# A nanobody against a Microbulbifer tetratricopeptide repeat protein

The target is a tetratricopeptide repeat-containing protein from Microbulbifer, or possibly one domain of it.

Target sequence: MTNPIIARLRAQLDQGRDSPLLRFGLGSALFNEKAYGEAAEHLQLCVEQMPDHSAAWKLLGRSQLALGDYDRARKAFTSGLEVARMKGDKQVEREIEVFLRKADKLAGN

The binder is a 113-residue nanobody, numbered sequentially rather than by an antibody scheme.

Starting sequence: DVQLVESGGGLVQPGGSLRLSCAASESTSIRSYRAWYRQGPGEQRELVAVIAGKGDAAYADSVKGRFTISRDNAKNMVYLLMSNLRPEDTAVYYCNRTSWAPWGQGTQVTVSS

Here is the predicted structure of the unmutated complex.
Amino acid sequence: MTNPIIARLRAQLDQGRDSPLLRFGLGSALFNEKAYGEAAEHLQLCVEQMPDHSAAWKLLGRSQLALGDYDRARKAFTSGLEVARMKGDKQVEREIEVFLRKADKLAGN
Amino acid sequence: DVQLVESGGGLVQPGGSLRLSCAASESTSIRSYRAWYRQGPGEQRELVAVIAGKGDAAYADSVKGRFTISRDNAKNMVYLLMSNLRPEDTAVYYCNRTSWAPWGQGTQVTVSS
Repeated sequence: MTNPIIARLRAQLDQGRDSPLLRFGLGSALFNEKAYGEAAEHLQLCVEQMPDHSAAWKLLGRSQLALGDYDRARKAFTSGLEVARMKGDKQVEREIEVFLRKADKLAGN
Repeated sequence: DVQLVESGGGLVQPGGSLRLSCAASESTSIRSYRAWYRQGPGEQRELVAVIAGKGDAAYADSVKGRFTISRDNAKNMVYLLMSNLRPEDTAVYYCNRTSWAPWGQGTQVTVSS
């Protein structure tokens, strides 16, 4: 059974409607379905095109954390933290700090 | 990874302008984003501007309206045009993709009367 939101967003992508906002929407939906590998692929493409998208960096890091790739997770969280600080987004900053500490503990740091 | 070399720094008076350059040693992906960081005396390095591969840019509030990041993908160059400079802008400026990638030498900008 395919999630209708995922199916619709994939169809738009297949039609050539590729954008960072579509990638974020698709990555978010895939994350919620626990398809973390595929979520990370779309979120990576999102942040390459919108490097100031702090929420996308956070979700990329969370996807990589769930996959056990703690090195990549810490890198994504660090980028998101820097962007959140640059933009003054205190809520995302605090959330990423929590996830970064979690990633450090899981990596044995 | 790509080596990045910063240049264009110098001594300027308050209100002055400088254009910093960031040269890549190799061809870079057109989709790869770039960033300018700075580190003032006794301070931690901070992100001041980012530019996406397509040219969309974002800035720290402290430099909005005064700094412009741009890129020339055909030349593998990223620039930072700094206008209306203030003493607080005094720093070593670094071009990088991320804070965990190797840092270059940076280029010193000093704003003093």

The site is mostly helical, with target Glu48, Gln49 and Trp57 near a loop carrying Pro51 and Asp52, and a second stretch running from Lys75 to Lys87. All structures and outcomes here come from computer prediction, with nothing measured in an assay. Each trial modifies the incumbent, the best design so far, and is compared with it.

Trial 1. The change is tyrosine 33 to asparagine in CDR1, where the ring rests on target Pro51 and Trp57. Computed binding goes down. Asparagine hydrogen-bonds to the target's Val47 backbone and touches Glu48 and Pro51, but loses Trp57, while binder Trp100 leaves target Thr78. A small amide probably cannot replace a ring on this nonpolar patch.

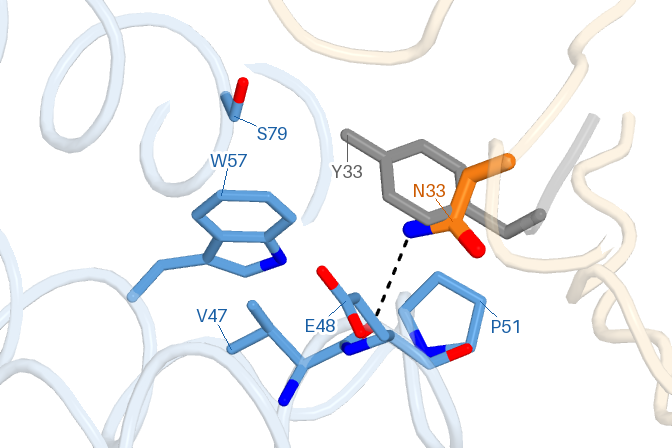
Tyrosine 33 to asparagine near target Val47, Pro51 and Trp57, with the old side chain gray, the new one orange and target residues blue. These views use one predicted model apiece and draw its polar contacts as dashes; the text counts only contacts that most of the models share.

Trial 2. CDR1 serine 32, which has no lasting target contact, changes to arginine. The variant is predicted to bind more tightly and becomes the incumbent. Arginine lies against target Glu48, and binder Tyr33 gains a backbone hydrogen bond to that glutamate. A long, positive side chain plausibly suits this acidic neighbor.

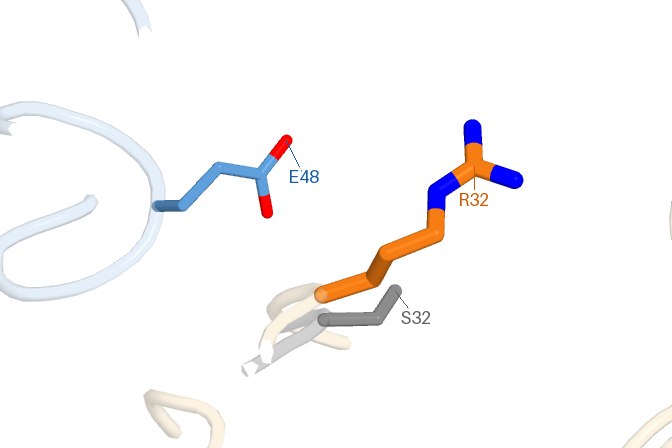
Serine 32 to arginine beside target Glu48.

Trial 3. In CDR2, glycine 53 changes to aspartate and lysine 54 to proline. The glycine grazes target Glu48, and the lysine leans on Gln49. Computed binding falls sharply, and no reliable binding arrangement emerges. Repulsion from Glu48 or a constrained loop backbone could be responsible.

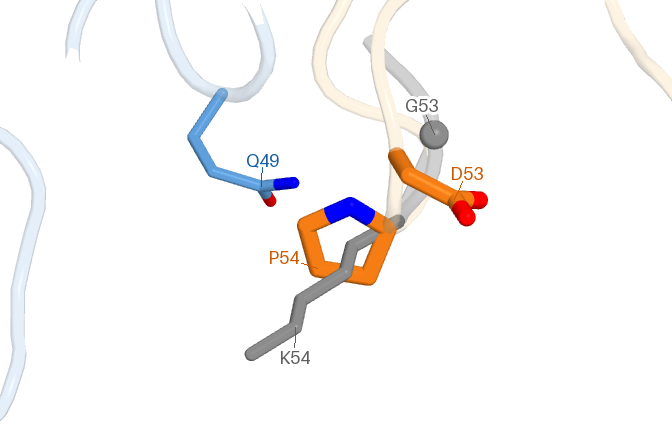
Glycine 53 to aspartate and lysine 54 to proline near target Gln49, overlaid on the earlier design's pose.

Trial 4. In CDR3, threonine 98 changes to glutamine and tryptophan 100 to glutamate. The threonine brushes target Ser79; the tryptophan lies on Lys75 and Thr78 and hydrogen-bonds to the Lys75 backbone. Computed binding is about level, so the incumbent stays. Glutamine only grazes Lys75, while glutamate forms a salt bridge with target Arg74 and a hydrogen bond with Thr78. These polar contacts may offset the lost ring.

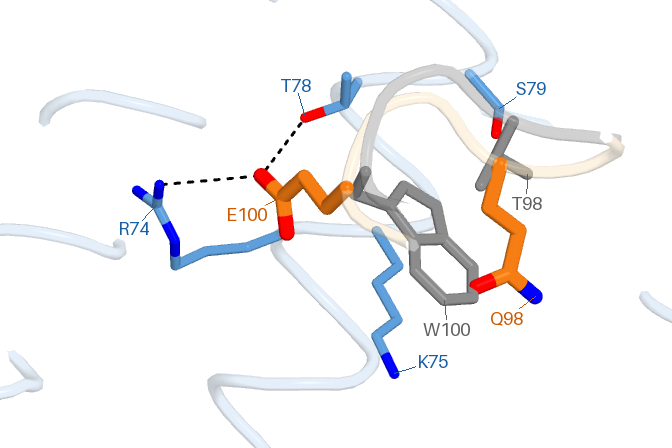
Tryptophan 100 to glutamate and threonine 98 to glutamine, with target Arg74, Lys75, Thr78 and Ser79.

Trial 5. CDR1 arginine 31, in light contact with target Glu48 and Gln49, changes to tryptophan. This is expected to hurt. The ring only skims Glu48, so it probably gives up a useful positive charge for little packing.

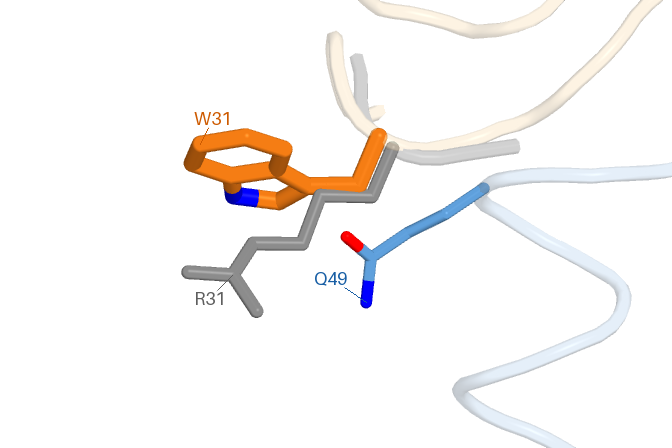
Arginine 31 to tryptophan near target Gln49.

Trial 6. Binder arginine 32, against target Glu48, changes to asparagine, and threonine 98, just reaching Ser79, to glutamine. The pair scores about the same as the incumbent, which stays. Neither new residue holds a contact, and binder Tyr33 loses its backbone bond to Glu48. The contacts do not explain why this costs so little.

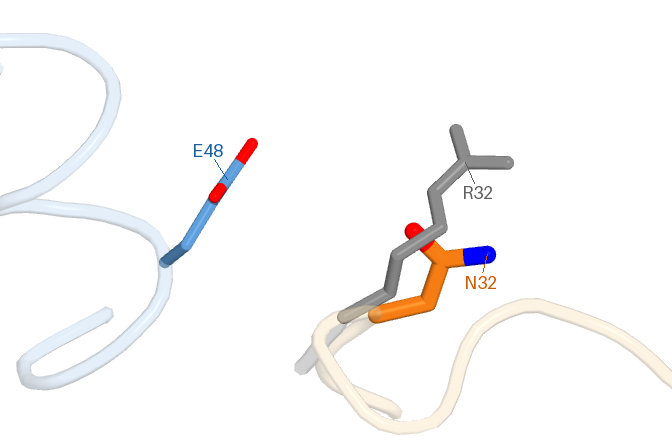
Arginine 32 to asparagine beside target Glu48.

Trial 7. Binder tyrosine 33 changes to phenylalanine and isoleucine 51 to tyrosine. Tyr33 covers target Glu48, Pro51 and Trp57, whereas the CDR2 isoleucine hardly reaches Pro51. The variant is predicted to bind much more weakly. Phe33 makes no stable contact, Tyr51 remains marginal, and a salt bridge from binder Arg97 to target Glu48 disappears. Extra bulk at 51 may displace the loops, though neither change is isolated.

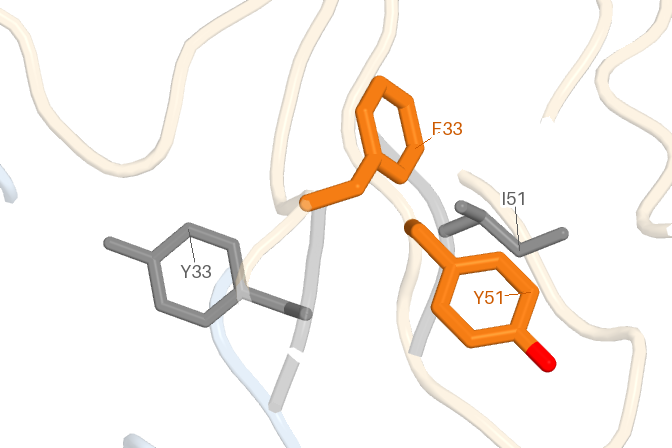
Tyrosine 33 to phenylalanine and isoleucine 51 to tyrosine, with the old binder overlaid on the new pose.

Trial 8. Binder arginine 32 changes to tyrosine and tyrosine 33 to serine. Both touch target Glu48, and the ring also covers Pro51 and Trp57. The result scores far below the incumbent. Tyr32 still meets Glu48, but Ser33 keeps only Pro51; the binder also loses its Arg97 salt bridge and Trp100 packing. A ring at 32 apparently cannot substitute for one at 33.

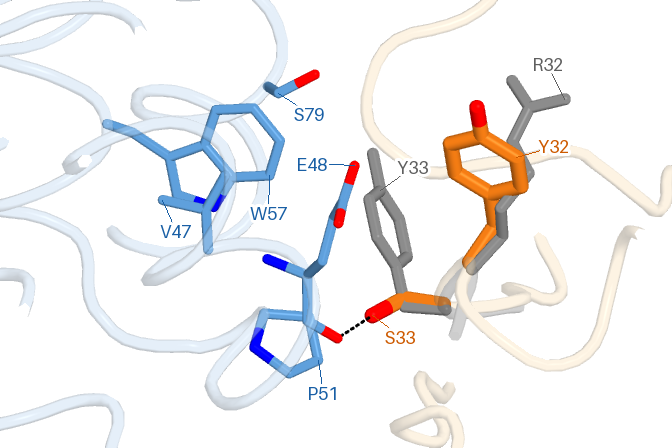
Tyrosine 33 to serine and arginine 32 to tyrosine, with target Glu48, Pro51 and Trp57.

Trial 9. Binder alanine 52, against target Gln49 and Pro51, changes to leucine, and glycine 53, skimming Glu48, to alanine. The pair is computed to be strongly unfavorable, and the complex cannot be placed with confidence. Both changes add bulk where CDR2 probably has little room.

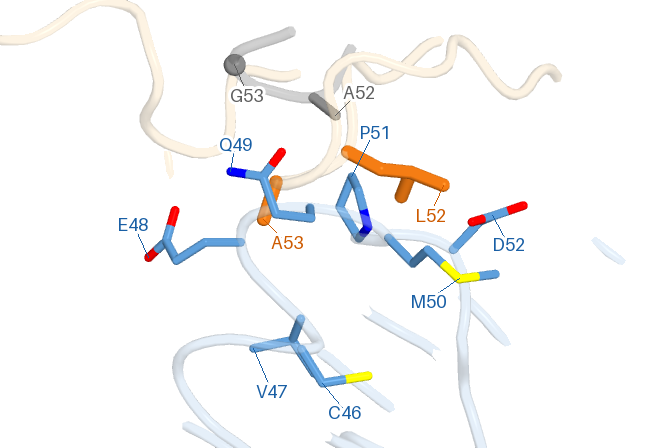
Alanine 52 to leucine and glycine 53 to alanine near target Glu48, Gln49 and Pro51, overlaid on the earlier design's pose.

Trial 10. Binder alanine 52 changes to lysine and CDR3 serine 99 to leucine. The alanine meets target Gln49 and Pro51, and the serine hydrogen-bonds to Glu82. Computed binding drops steeply, leaving no dependable model of the complex. Crowding at 52, loss of the serine hydroxyl, or both could explain it.

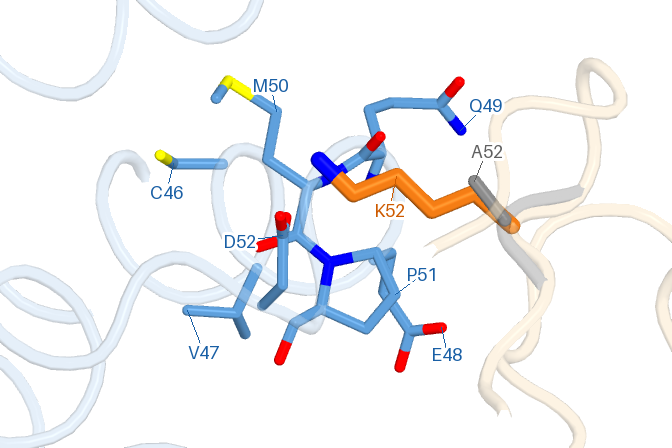
Alanine 52 to lysine near target Gln49 and Pro51, overlaid on the earlier design's pose.

Trial 11. With the same starting contacts, binder alanine 52 changes to valine and serine 99 to aspartate. This is expected to hurt badly, and the binding mode is again uncertain. Branched valine may fit poorly, and aspartate would bring negative charge toward target Glu82.

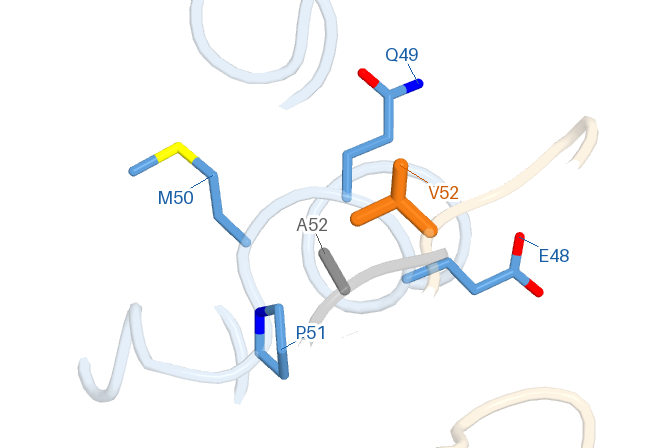
Alanine 52 to valine near target Gln49 and Pro51.

Trial 12. In CDR2, isoleucine 51, at the edge of target Pro51, changes to valine, and aspartate 56, with no regular contact, to alanine. Computed binding goes up, and this becomes the incumbent. Neither new residue holds onto the target, and binder Ala52 loses target Pro51, so contacts offer no explanation. Removing negative charge near an acidic surface may contribute.

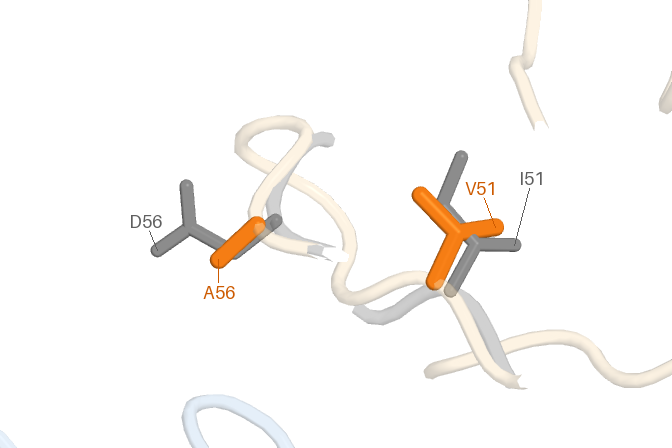
Isoleucine 51 to valine and aspartate 56 to alanine.

Trial 13. Binder tyrosine 33, on target Glu48, Pro51 and Trp57, changes to serine, and CDR3 arginine 97, salt-bridged to Glu48, to asparagine. Much weaker binding is predicted. Serine retains only Pro51 and asparagine has no stable partner. Binder Thr98 gains a backbone hydrogen bond to target Ser79, evidently too little to replace both ring and salt bridge.

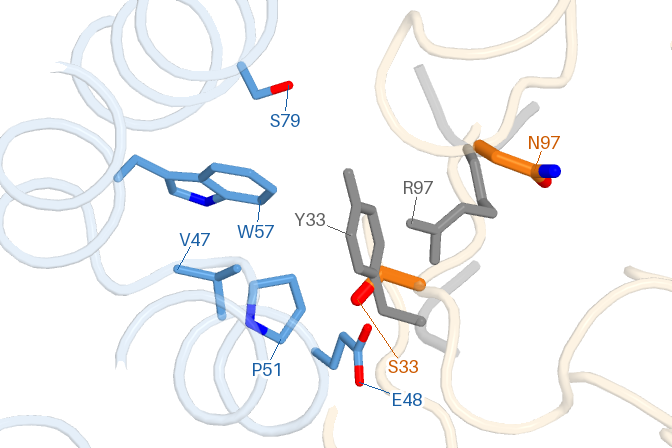
Tyrosine 33 to serine and arginine 97 to asparagine, with target Glu48, Pro51 and Trp57.

Trial 14. CDR2 valine 50, resting on target Pro51, changes to tyrosine. The variant scores far below the incumbent. Tyrosine keeps Pro51, reaches target Met86 and hydrogen-bonds to target Asp52, and binder Arg32 gains a salt bridge to Glu48. However, binder Tyr33 loses its backbone bond, Leu47 leaves target Glu82, and Ala52 leaves target Gln49. The ring probably wedges the surrounding surfaces apart.

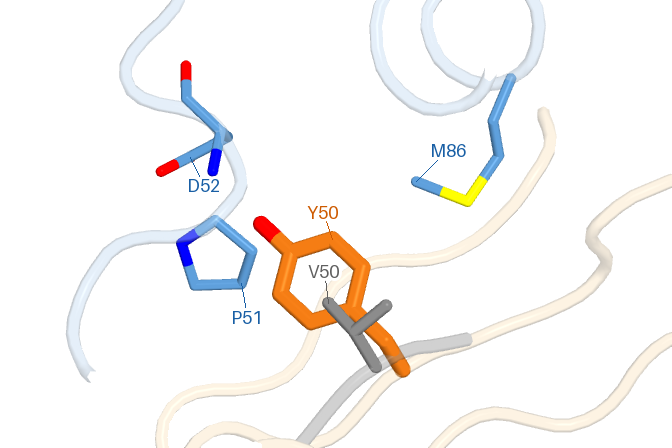
Valine 50 to tyrosine among target Pro51, Asp52 and Met86.

Trial 15. Binder arginine 31, brushing target Glu48, changes to alanine, and tyrosine 33, on Glu48, Pro51 and Trp57, to aspartate. The combination is computed to be very unfavorable, with no convincing docked structure. It removes the ring and makes CDR1 more negative beside Glu48, both likely liabilities.

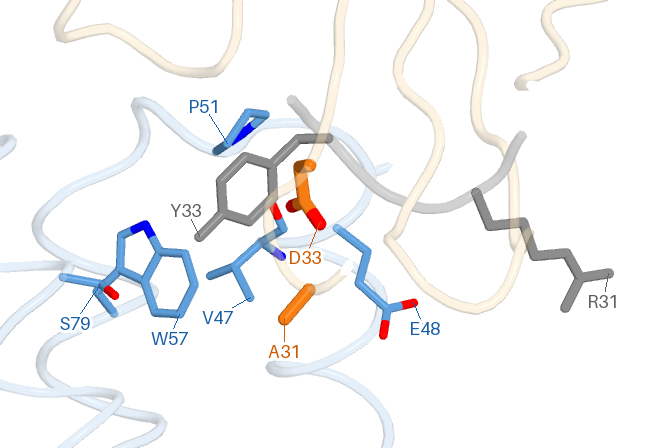
Tyrosine 33 to aspartate and arginine 31 to alanine, with target Glu48, Pro51 and Trp57.

Trial 16. Binder tyrosine 33, on target Glu48, Pro51 and Trp57, changes to phenylalanine, and alanine 52, on Gln49, to serine. Computed binding is essentially unchanged, and the incumbent stays. Both replacements keep their predecessors' contacts. The tyrosine hydroxyl thus seems dispensable, which points toward binder Tyr51 as the difficulty in trial 7.

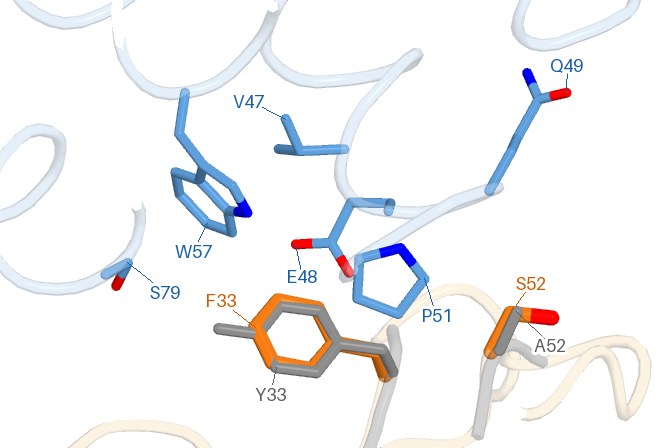
Tyrosine 33 to phenylalanine and alanine 52 to serine, with target Glu48, Gln49, Pro51 and Trp57.

Trial 17. Binder tyrosine 33, with those same contacts, changes to phenylalanine, and threonine 98, now without a steady partner, to leucine. The variant is predicted to bind more tightly and becomes the incumbent. The binder shifts, with Phe33 covering target Val47, Glu48, Pro51 and Trp57, and Leu98 settling against Trp57, Ser79 and Glu82. Binder Arg31 gains a salt bridge to Glu48, while Ser99 releases target Glu82 and Trp100 leaves target Lys75. Broader nonpolar cover around Trp57 is a likely reason, though leucine is never tested alone.

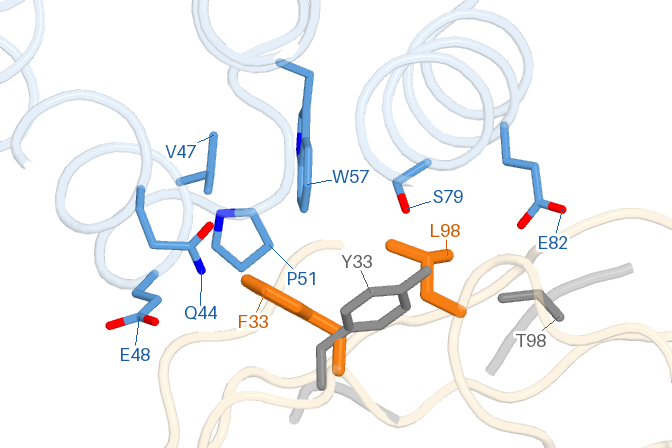
Tyrosine 33 to phenylalanine and threonine 98 to leucine, with target Val47, Trp57, Ser79 and Glu82 and the old binder overlaid on the new pose.

The best design is that of trial 17, carrying Arg32, Phe33, Val51, Ala56 and Leu98. It scores far above the start and has a confidently predicted interface.

Final sequence: DVQLVESGGGLVQPGGSLRLSCAASESTSIRRFRAWYRQGPGEQRELVAVVAGKGAAAYADSVKGRFTISRDNAKNMVYLLMSNLRPEDTAVYYCNRLSWAPWGQGTQVTVSS

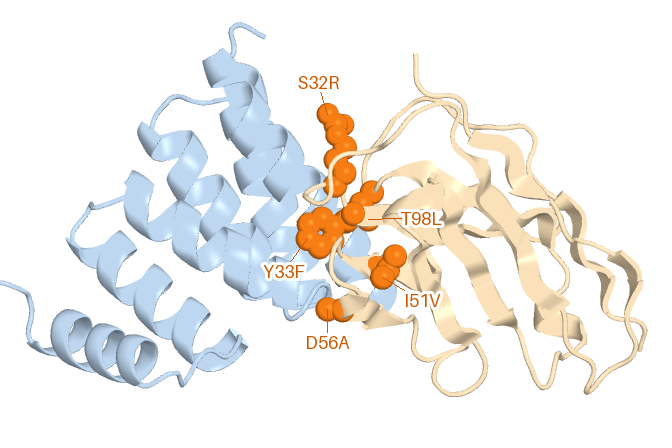
The final complex, with the target pale blue, the binder pale orange and side chains that differ from the start as orange spheres.

For this target, the predictions favor an aromatic ring at binder position 33 over target Pro51 and Trp57, with leucine at 98 alongside phenylalanine. They also favor positive charge near target Glu48, where binder Arg31 supplies the final salt bridge. Compact side chains suit binder positions 50 to 53, including alanine or serine at 52. Binder Ser99 ends up hydrogen-bonded to target Thr78 and Ser79, while position 100 appears more tolerant.

The framework contributes too, although no trial probes it: binder Tyr37 hydrogen-bonds to target Glu82, Leu47 covers target Val83 and Met86, and Asp61 pairs with target Lys87. The predictions argue against small polar residues at binder 33, added bulk at 50 to 53 and, less certainly, new acidic side chains facing target Glu48 or Glu82.